# A minibinder against a bacterial protein-tyrosine-phosphatase

The target, a protein-tyrosine-phosphatase from Pseudomonadota: MLERILIVCIGNICRSPSAQALMSEALSHDKRTVRIDSAGLAARVGLPMEPTARAVLLEHRHRPPTHRACQLERSMLQQADLVLVMERQHLDSIYRIAPEARGKTFLLGKWQDEAEIQDPFRRDRTAFEQAYRQIRTAVEAWTVRLSH

The starting design, a 65-residue minibinder: DEFDEFDEEEQERFFRFLRKVSNQLSYLLDILEEKGNRRVFRDMERANDKLRELLLEFLIRNNRR

Predicted complex (target, then binder):
């Protein structure tokens, strides 16, 4: 049933690749194979994970895989079983691309009272650390519910 | 859980049916938002939110099995 999770942000270099890395790590203990992908609503196509975002992950003992930003397409939304976004306005953007995805699209921060995760791009290190902690908390809440 | 009374094939069929209903409500929401009928839009949005929660609950439950 659950085979594909798609995580979406704007540029696909900070938030969604971080969430992808953390969720893939957390679900790697599960016998069921769940594919975790990420994409951007206005992706910086071909760019790797933003260096500060990557550094924060490494300092917290994660091993993020190689990443190249890709543009979100309707077919990705159609193929995903669960779509996770960072902000409420991302929901509106998803609905305009694929209205049929409305029933499977939620905030990553759903379990933290629908908290939004602000874009740290081009902000200071503190912004990246805050985004990381929010993403970690949100991913943990999802994976506890998904894995058992 | 109310889905415990359905076998696995029935649960999957029910899920697909609910997904289709939610998709149709989503298209209706687009029409209502465009036409500016705020009260009906909000009521239908709330109904669709309930459906979305049921679909998520079904997805989580079946992943555990």
């Amino acid at each position: 049933m659950l085979e594909r999770i798609l995580i979406v942000c704007i540029g696909n270099i900070c938030r969604s690749p971080s969430a992808q890395a953390l969720m893939s790590e957390a679900l790697s203990h599960d016998k069921r194979t769940v594919r975790i992908d990420s994409a951007g609503l206005a992706a910086r196509v071909g760019l790797p994970m933003e260096p500060t975002a990557r550094a924060v992950l490494l300092e917290h003992r994660h091993r993020p895989p190689t990443h190249r930003a890709c543009q979100l397409e309707r077919s990705m939304l159609q193929q995903a079983d669960l779509v996770l976004v960072m902000e409420r306005q991302h929901l509106d953007s998803i609905y305009r691309i694929a209205p049929e995805a409305r029933g499977k699209t939620f905030l990553l921060g759903k379990w933290q009272d629908e908290a939004e995760i602000q874009d740290p791009f081009r902000r200071d290190r503190t912004a990246f650390e805050q985004a990381y902690r929010q993403i970690r908390t949100a991913v943990e809440a999802w994976t506890v519910r998904l894995s058992h | 859980d109310e889905f415990d009374e359905f076998d696995e094939e029935e649960q999957e069929r029910f899920f697909r049916f609910l997904r289709k209903v939610s998709n149709q409500l989503s298209y209706l929401l687009d029409i209502l938002e465009e036409k500016g009928n705020r009260r009906v839009f909000r009521d239908m949005e709330r109904a669709n939110d309930k459906l979305r929660e049921l679909l998520l609950e079904f997805l989580i439950r079946n992943n555990r099995r």

The binder began with two helices on the target. Helix 1 lay along target residues Pro99 to Lys104. Helix 2 crossed a hydrophobic patch formed by the target's Leu82, Phe106, Trp111 and Trp142, and ended near its Leu2, Arg32 and C-terminus.

All structures and binding outcomes here were computed, not measured. Each trial made replacements in the best binder so far, which we will call the parent.

## The rim and the hydrophobic patch

Trial 1 changed glutamate 12 to methionine, and predicted binding was comparable. The glutamate, on helix 1, had no steady partner, while the methionine rested against the target's Met1. A contact with a chain end, which is often mobile, may be worth little. The parent stayed.

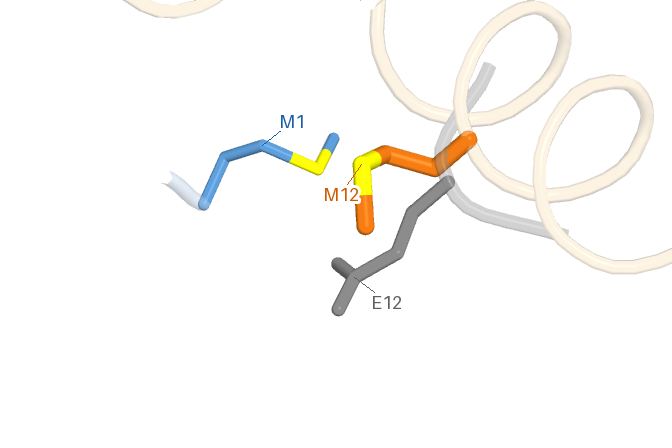
Glutamate 12 to methionine near target Met1, with the old side chain gray, the new one orange and target residues blue. In every panel, a dashed line is a polar contact in that particular model; the text goes by what most predictions agree on, which may be fewer bonds.

Trial 2 combined tyrosine 27 to leucine, leucine 55 to threonine and asparagine 62 to histidine. Applied to the parent, the set was binding-neutral in the model. Leucine kept the packing on target Pro99 but lost the tyrosine's hydrogen bond to Glu100. On helix 2, threonine only grazed target Gly103, and histidine gave up a backbone hydrogen bond to target Arg32. New contacts elsewhere, including binder Phe58 against target Met1, may have compensated. None of the replacements was kept.

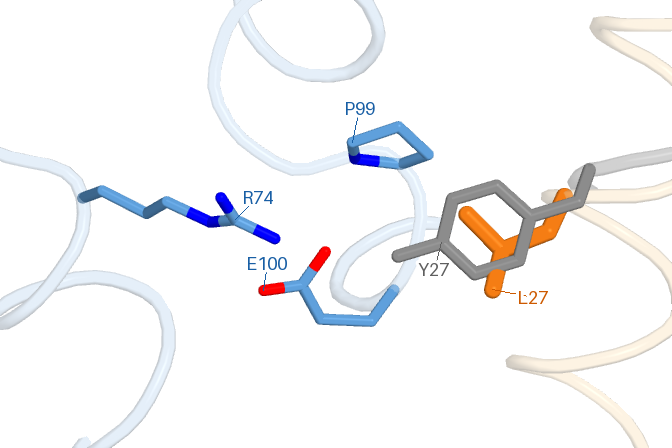
Tyrosine 27 to leucine, with target Arg74, Pro99 and Glu100.

Following trial 3, with asparagine 23 to histidine, leucine 56 to glutamine and arginine 64 to leucine, the complex showed severely impaired predicted binding. The variant could not be placed reliably, so we have only the old contacts to go on. Binder Asn23 had touched target Glu100, and Arg64 had touched target His148. Binder Leu56 had sat against the target's Phe106, Lys110, Trp111 and Trp142. A polar amide in that largely aromatic patch is a plausible culprit, though it was never tested alone. The set was discarded.

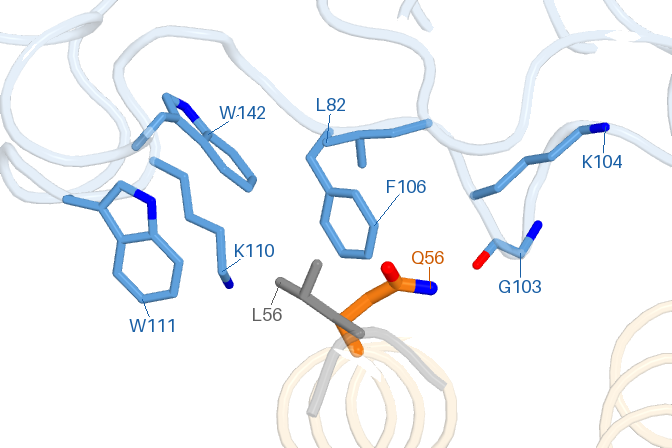
Leucine 56 to glutamine, laid onto the parent's pose, with target Phe106, Lys110, Trp111 and Trp142.

In trial 4, the model suggested that arginine 52 to phenylalanine left affinity far lower than before. From helix 2, the arginine had hydrogen-bonded to the backbone of target Arg102 and Thr105 while lying against Gly103 and Phe106. Again no dependable pose emerged, and the parent stood. Phenylalanine has no donor to offer backbone carbonyls, and its rigid ring may also have fitted poorly.

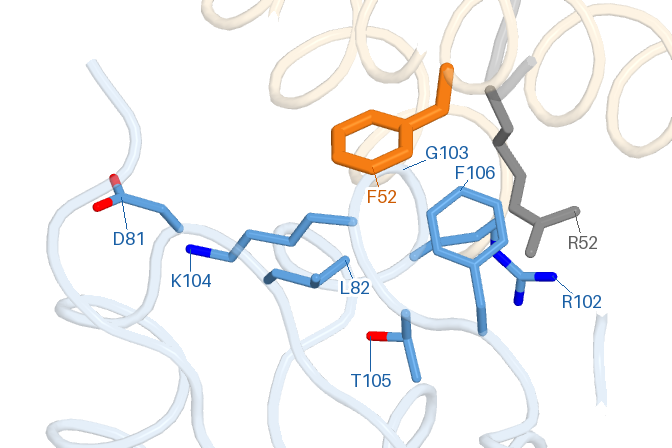
Arginine 52 to phenylalanine, with target Arg102, Gly103, Thr105 and Phe106.

## The tip of helix 2

With asparagine 63 to histidine in trial 5, binding was likely to be better. The asparagine had hydrogen-bonded to target Arg32 and the backbone of Leu146. Histidine bonded to the target's Asp30 instead, and packed against its Leu2, Arg32 and Leu146. A ring that can both pack and hydrogen-bond seems to suit this mix of charged and oily neighbors. This variant became the parent.

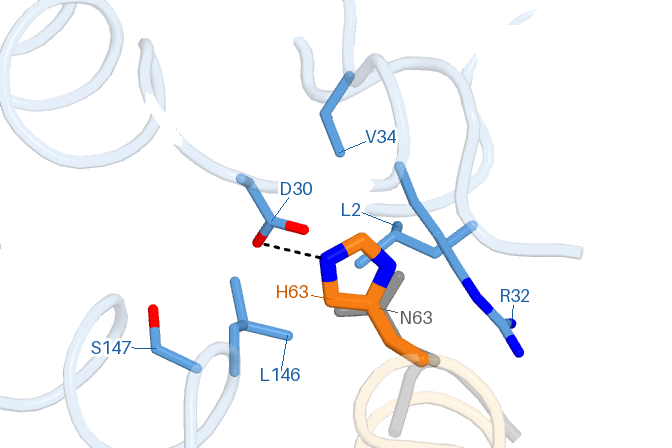
Asparagine 63 to histidine, with target Leu2, Asp30, Arg32 and Leu146.

## Around target residues 99 to 106

Trial 6, arginine 19 to asparagine, disfavored binding in the prediction. In the current parent, this helix 1 arginine reached the backbone of target Gly103 with a hydrogen bond and lay along Lys104. Asparagine merely brushed target Glu100 and Gly103, and binder Tyr27 also lost its hold on Glu100. The arginine's reach apparently outweighed any repulsion from the lysine, and it was retained.

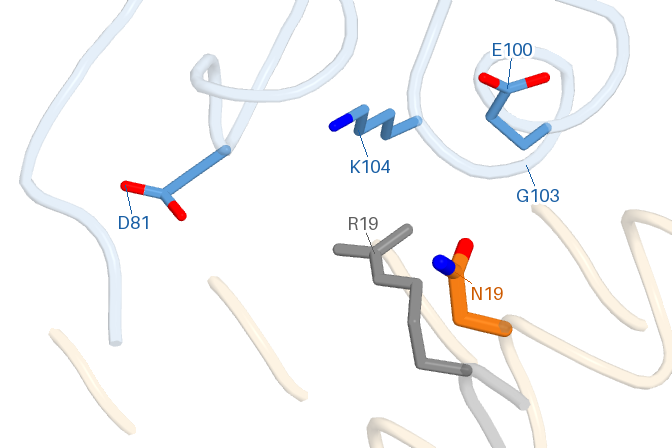
Arginine 19 to asparagine, with target Glu100, Gly103 and Lys104.

After tyrosine 27 to phenylalanine in trial 7, the modelled complex showed essentially unchanged binding. Removing the hydroxyl cost hydrogen bonds to target Arg74 and Glu100, but the ring still covered Pro99 and Glu100. Those bonds probably added little, since water competes well at an edge. The parent kept its tyrosine.

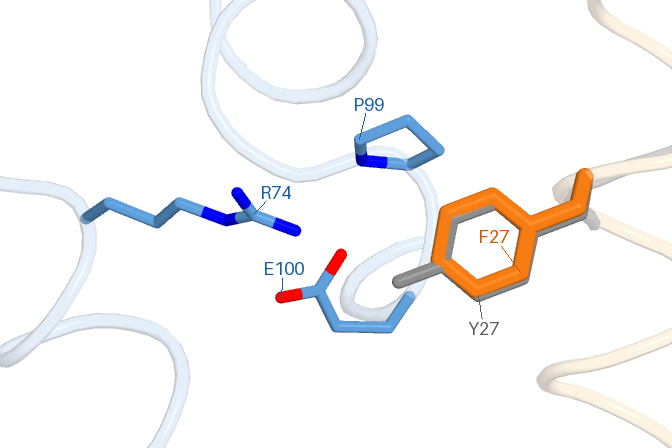
Tyrosine 27 to phenylalanine, with target Arg74, Pro99 and Glu100.

For trial 8, the model suggested that serine 26 to glycine left affinity higher than before. The serine, on helix 1, had pressed against target Arg102, whereas glycine made only glancing contact with it and Pro99. Meanwhile, binder Glu45 gained a salt bridge to Arg102. Glycine usually costs a helix some stability, but here it may have given the target's arginine room to find a partner. The replacement was carried forward.

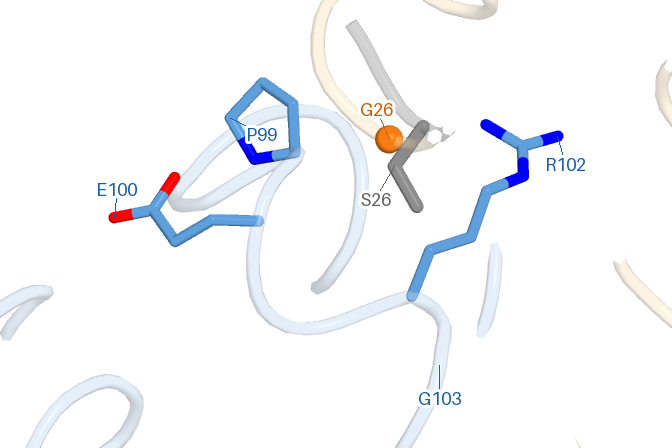
Serine 26 to glycine, with target Pro99, Glu100, Arg102 and Gly103.

Trial 9 made three replacements on helix 2: aspartate 43 to lysine, asparagine 48 to histidine and arginine 52 to lysine. Binding was expected to be better. Position 43 had no steady target contact before or after. Histidine packed against target Arg102, which the asparagine had scarcely reached. Lysine 52 no longer leaned on Arg102 but preserved the hydrogen bonds to the backbone of target Arg102 and Thr105, something phenylalanine could not have done. We cannot credit any single replacement, and all three entered the parent.

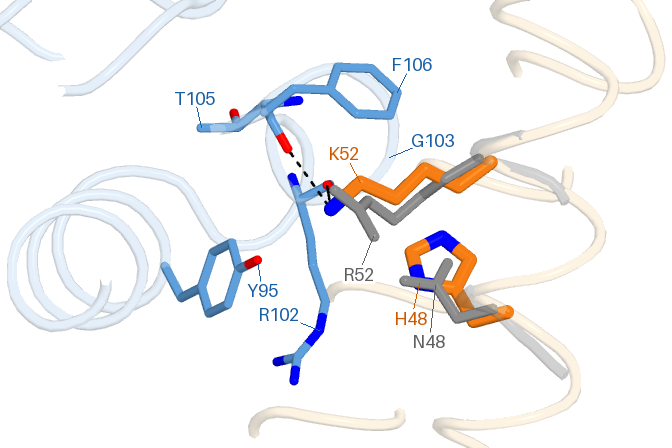
Arginine 52 to lysine and asparagine 48 to histidine, with target Arg102, Gly103, Thr105 and Phe106.

## Along helix 1

Applied to this parent, glutamate 12 to isoleucine in trial 10 was predicted to be binding-neutral. The glutamate by now touched target Met1, and isoleucine did the same. As with methionine earlier, a hydrophobic side chain seemed to offer no advantage here, so the glutamate stayed.

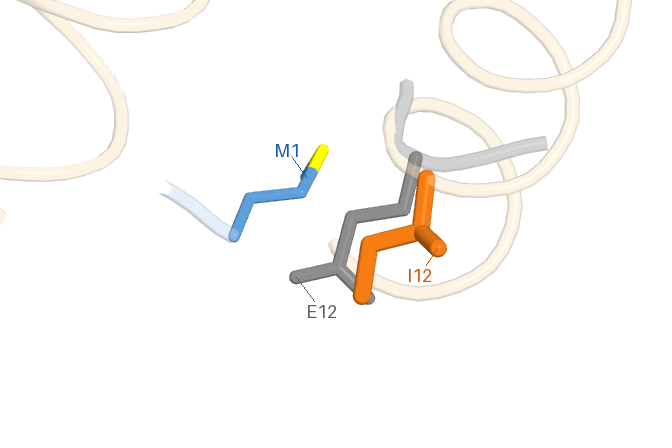
Glutamate 12 to isoleucine, with target Met1.

Following trial 11, with phenylalanine 15 to leucine, tyrosine 27 to leucine and leucine 29 to methionine, computed binding was about unchanged. Leucine 15 largely withdrew from target Met1. Leucine 27 lost the hydrogen bonds but still packed on target Pro99 and Glu100, and methionine took over the contact with target Arg102. These positions appeared to tolerate exchanges among sizeable nonpolar side chains. The parent was unaltered.

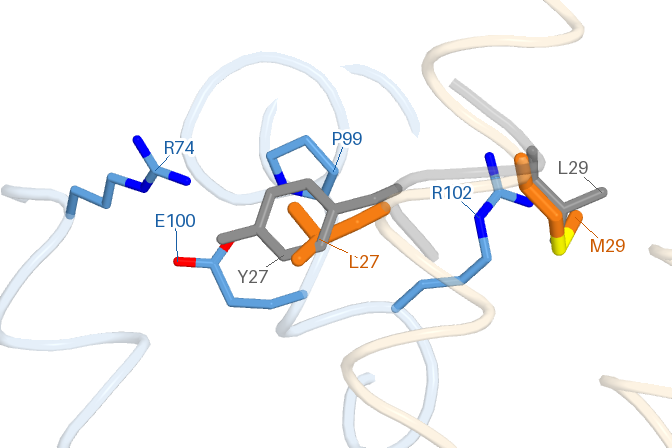
Tyrosine 27 to leucine and leucine 29 to methionine, with target Arg74, Pro99, Glu100 and Arg102.

In trial 12, the model suggested that leucine 18 to methionine left affinity where it was. Neither side chain made steady contact with the target, so this mild exchange had little to act on. It was not adopted.

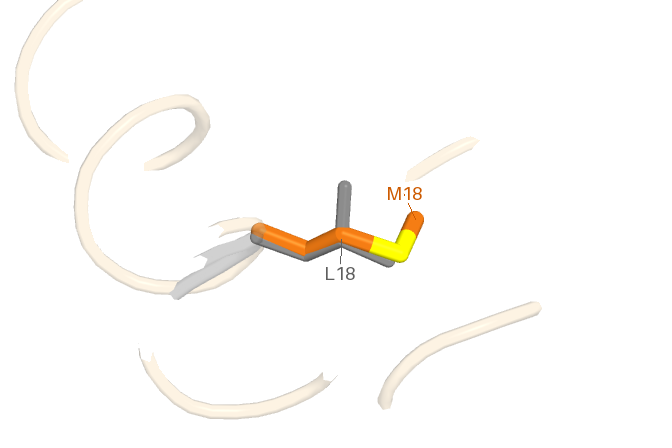
Leucine 18 to methionine, with no target residue close enough to be drawn.

With arginine 19 to alanine, tyrosine 27 to glycine and isoleucine 60 to valine in trial 13, binding was likely to be much poorer. Alanine lost the contacts with target Gly103 and Lys104, and glycine left Pro99 almost uncovered and Glu100 untouched. Valine, on helix 2, still met target Arg145. Stripping both helix 1 side chains probably did the damage, in line with the earlier shortening of Arg19, but their shares cannot be separated. The set was dropped.

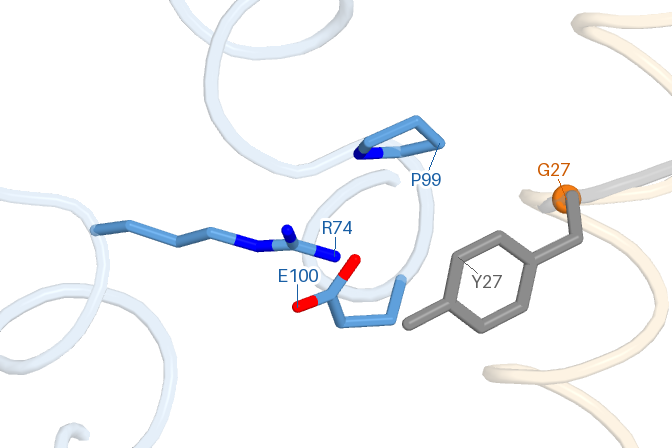
Tyrosine 27 to glycine, with target Arg74, Pro99 and Glu100.

## Where helix 2 met the target's termini

Trial 14 brought together phenylalanine 15 to leucine, leucine 59 to phenylalanine and arginine 64 to aspartate, and the set strongly disfavored predicted binding. Position 15 lost target Met1. Leucine 59 had nestled against target Met1 and Leu2, while phenylalanine only skimmed Met1. Aspartate still touched target His148 but lacked the arginine's hydrogen bond to the backbone of Arg145. Neighboring binder Asn62 also let go of target Met1 and Arg32. Since leucine 15 had been tolerated in trial 11, suspicion fell on the helix 2 replacements. The parent remained.

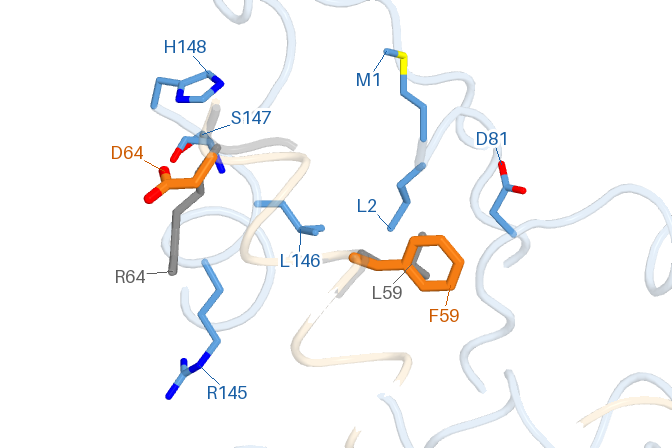
Arginine 64 to aspartate and leucine 59 to phenylalanine, with target Met1, Leu2, Arg145 and His148.

Following leucine 59 to tyrosine alone, in trial 15, the complex showed greatly impaired binding in the model. Tyrosine kept contact with target Met1 and Leu2 and even added a hydrogen bond to the backbone of Asp81. However, binder Arg19 came away from target Lys104, and binder Asn62 lost a hydrogen bond to target Arg32. The contacts alone hardly explain so large a drop. Taken with the phenylalanine variant, the result hinted that an aromatic ring was too bulky here. Leucine was retained.

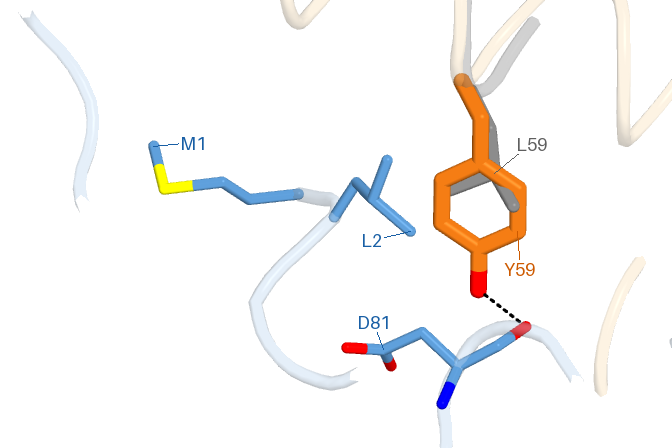
Leucine 59 to tyrosine, with target Met1, Leu2 and Asp81.

In trial 16, the model suggested that asparagine 62 to histidine left affinity about the same. Histidine kept the packing on target Met1 and the backbone hydrogen bond to Arg32, losing only the side-chain bond to that arginine. Binder His63 gained a backbone bond to the same residue, which may have evened things out. The parent stayed.

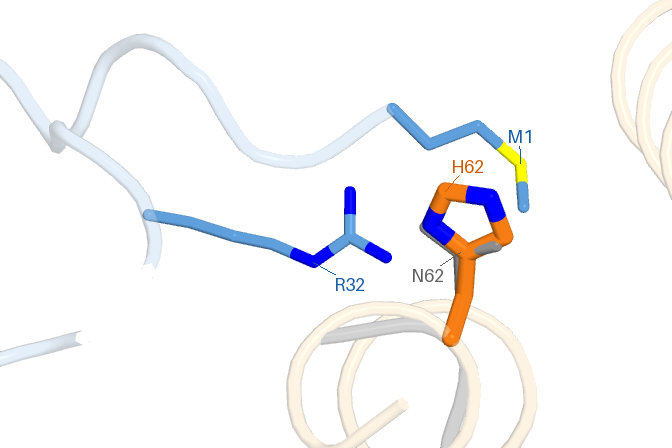
Asparagine 62 to histidine, with target Met1 and Arg32.

## The interface as a whole

The best design was the parent produced by trial 9: DEFDEFDEEEQERFFRFLRKVSNQLGYLLDILEEKGNRRVFRKMERAHDKLKELLLEFLIRNHRR

It carried serine 26 to glycine, aspartate 43 to lysine, asparagine 48 to histidine, arginine 52 to lysine and asparagine 63 to histidine. Its interface was modelled with confidence, and its predicted binding was far better than that of the starting design.

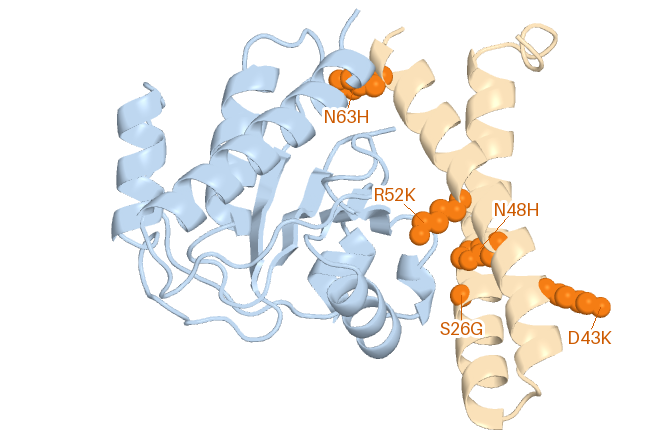
The final complex, with the target pale blue, the binder pale orange and the side chains that differ from the start as orange spheres.

So what did this target want from a binder? On helix 2, the predictions favored a long, positively charged donor at 52 for the backbone of target Arg102 and Thr105. They favored leucine at 59 beside the target's N-terminus, and histidine at 63 among its Asp30, Arg32 and Leu146. Leucine at 56 suited the aromatic patch, though that evidence came from a combined trial.

On helix 1, they favored the reach of arginine at 19 and a sizeable side chain at 27 to cover target Pro99, with the hydroxyl optional. Glycine was preferred to serine at 26, with binder Glu45 and His48 then meeting target Arg102. Binder positions 12, 18 and 62 were indifferent to the replacements tried.

The predictions argued against an aromatic ring at 52 or 59 and a short side chain at 19. Less certainly, they also warned against a polar residue at 56, glycine at 27 and an acid at 64.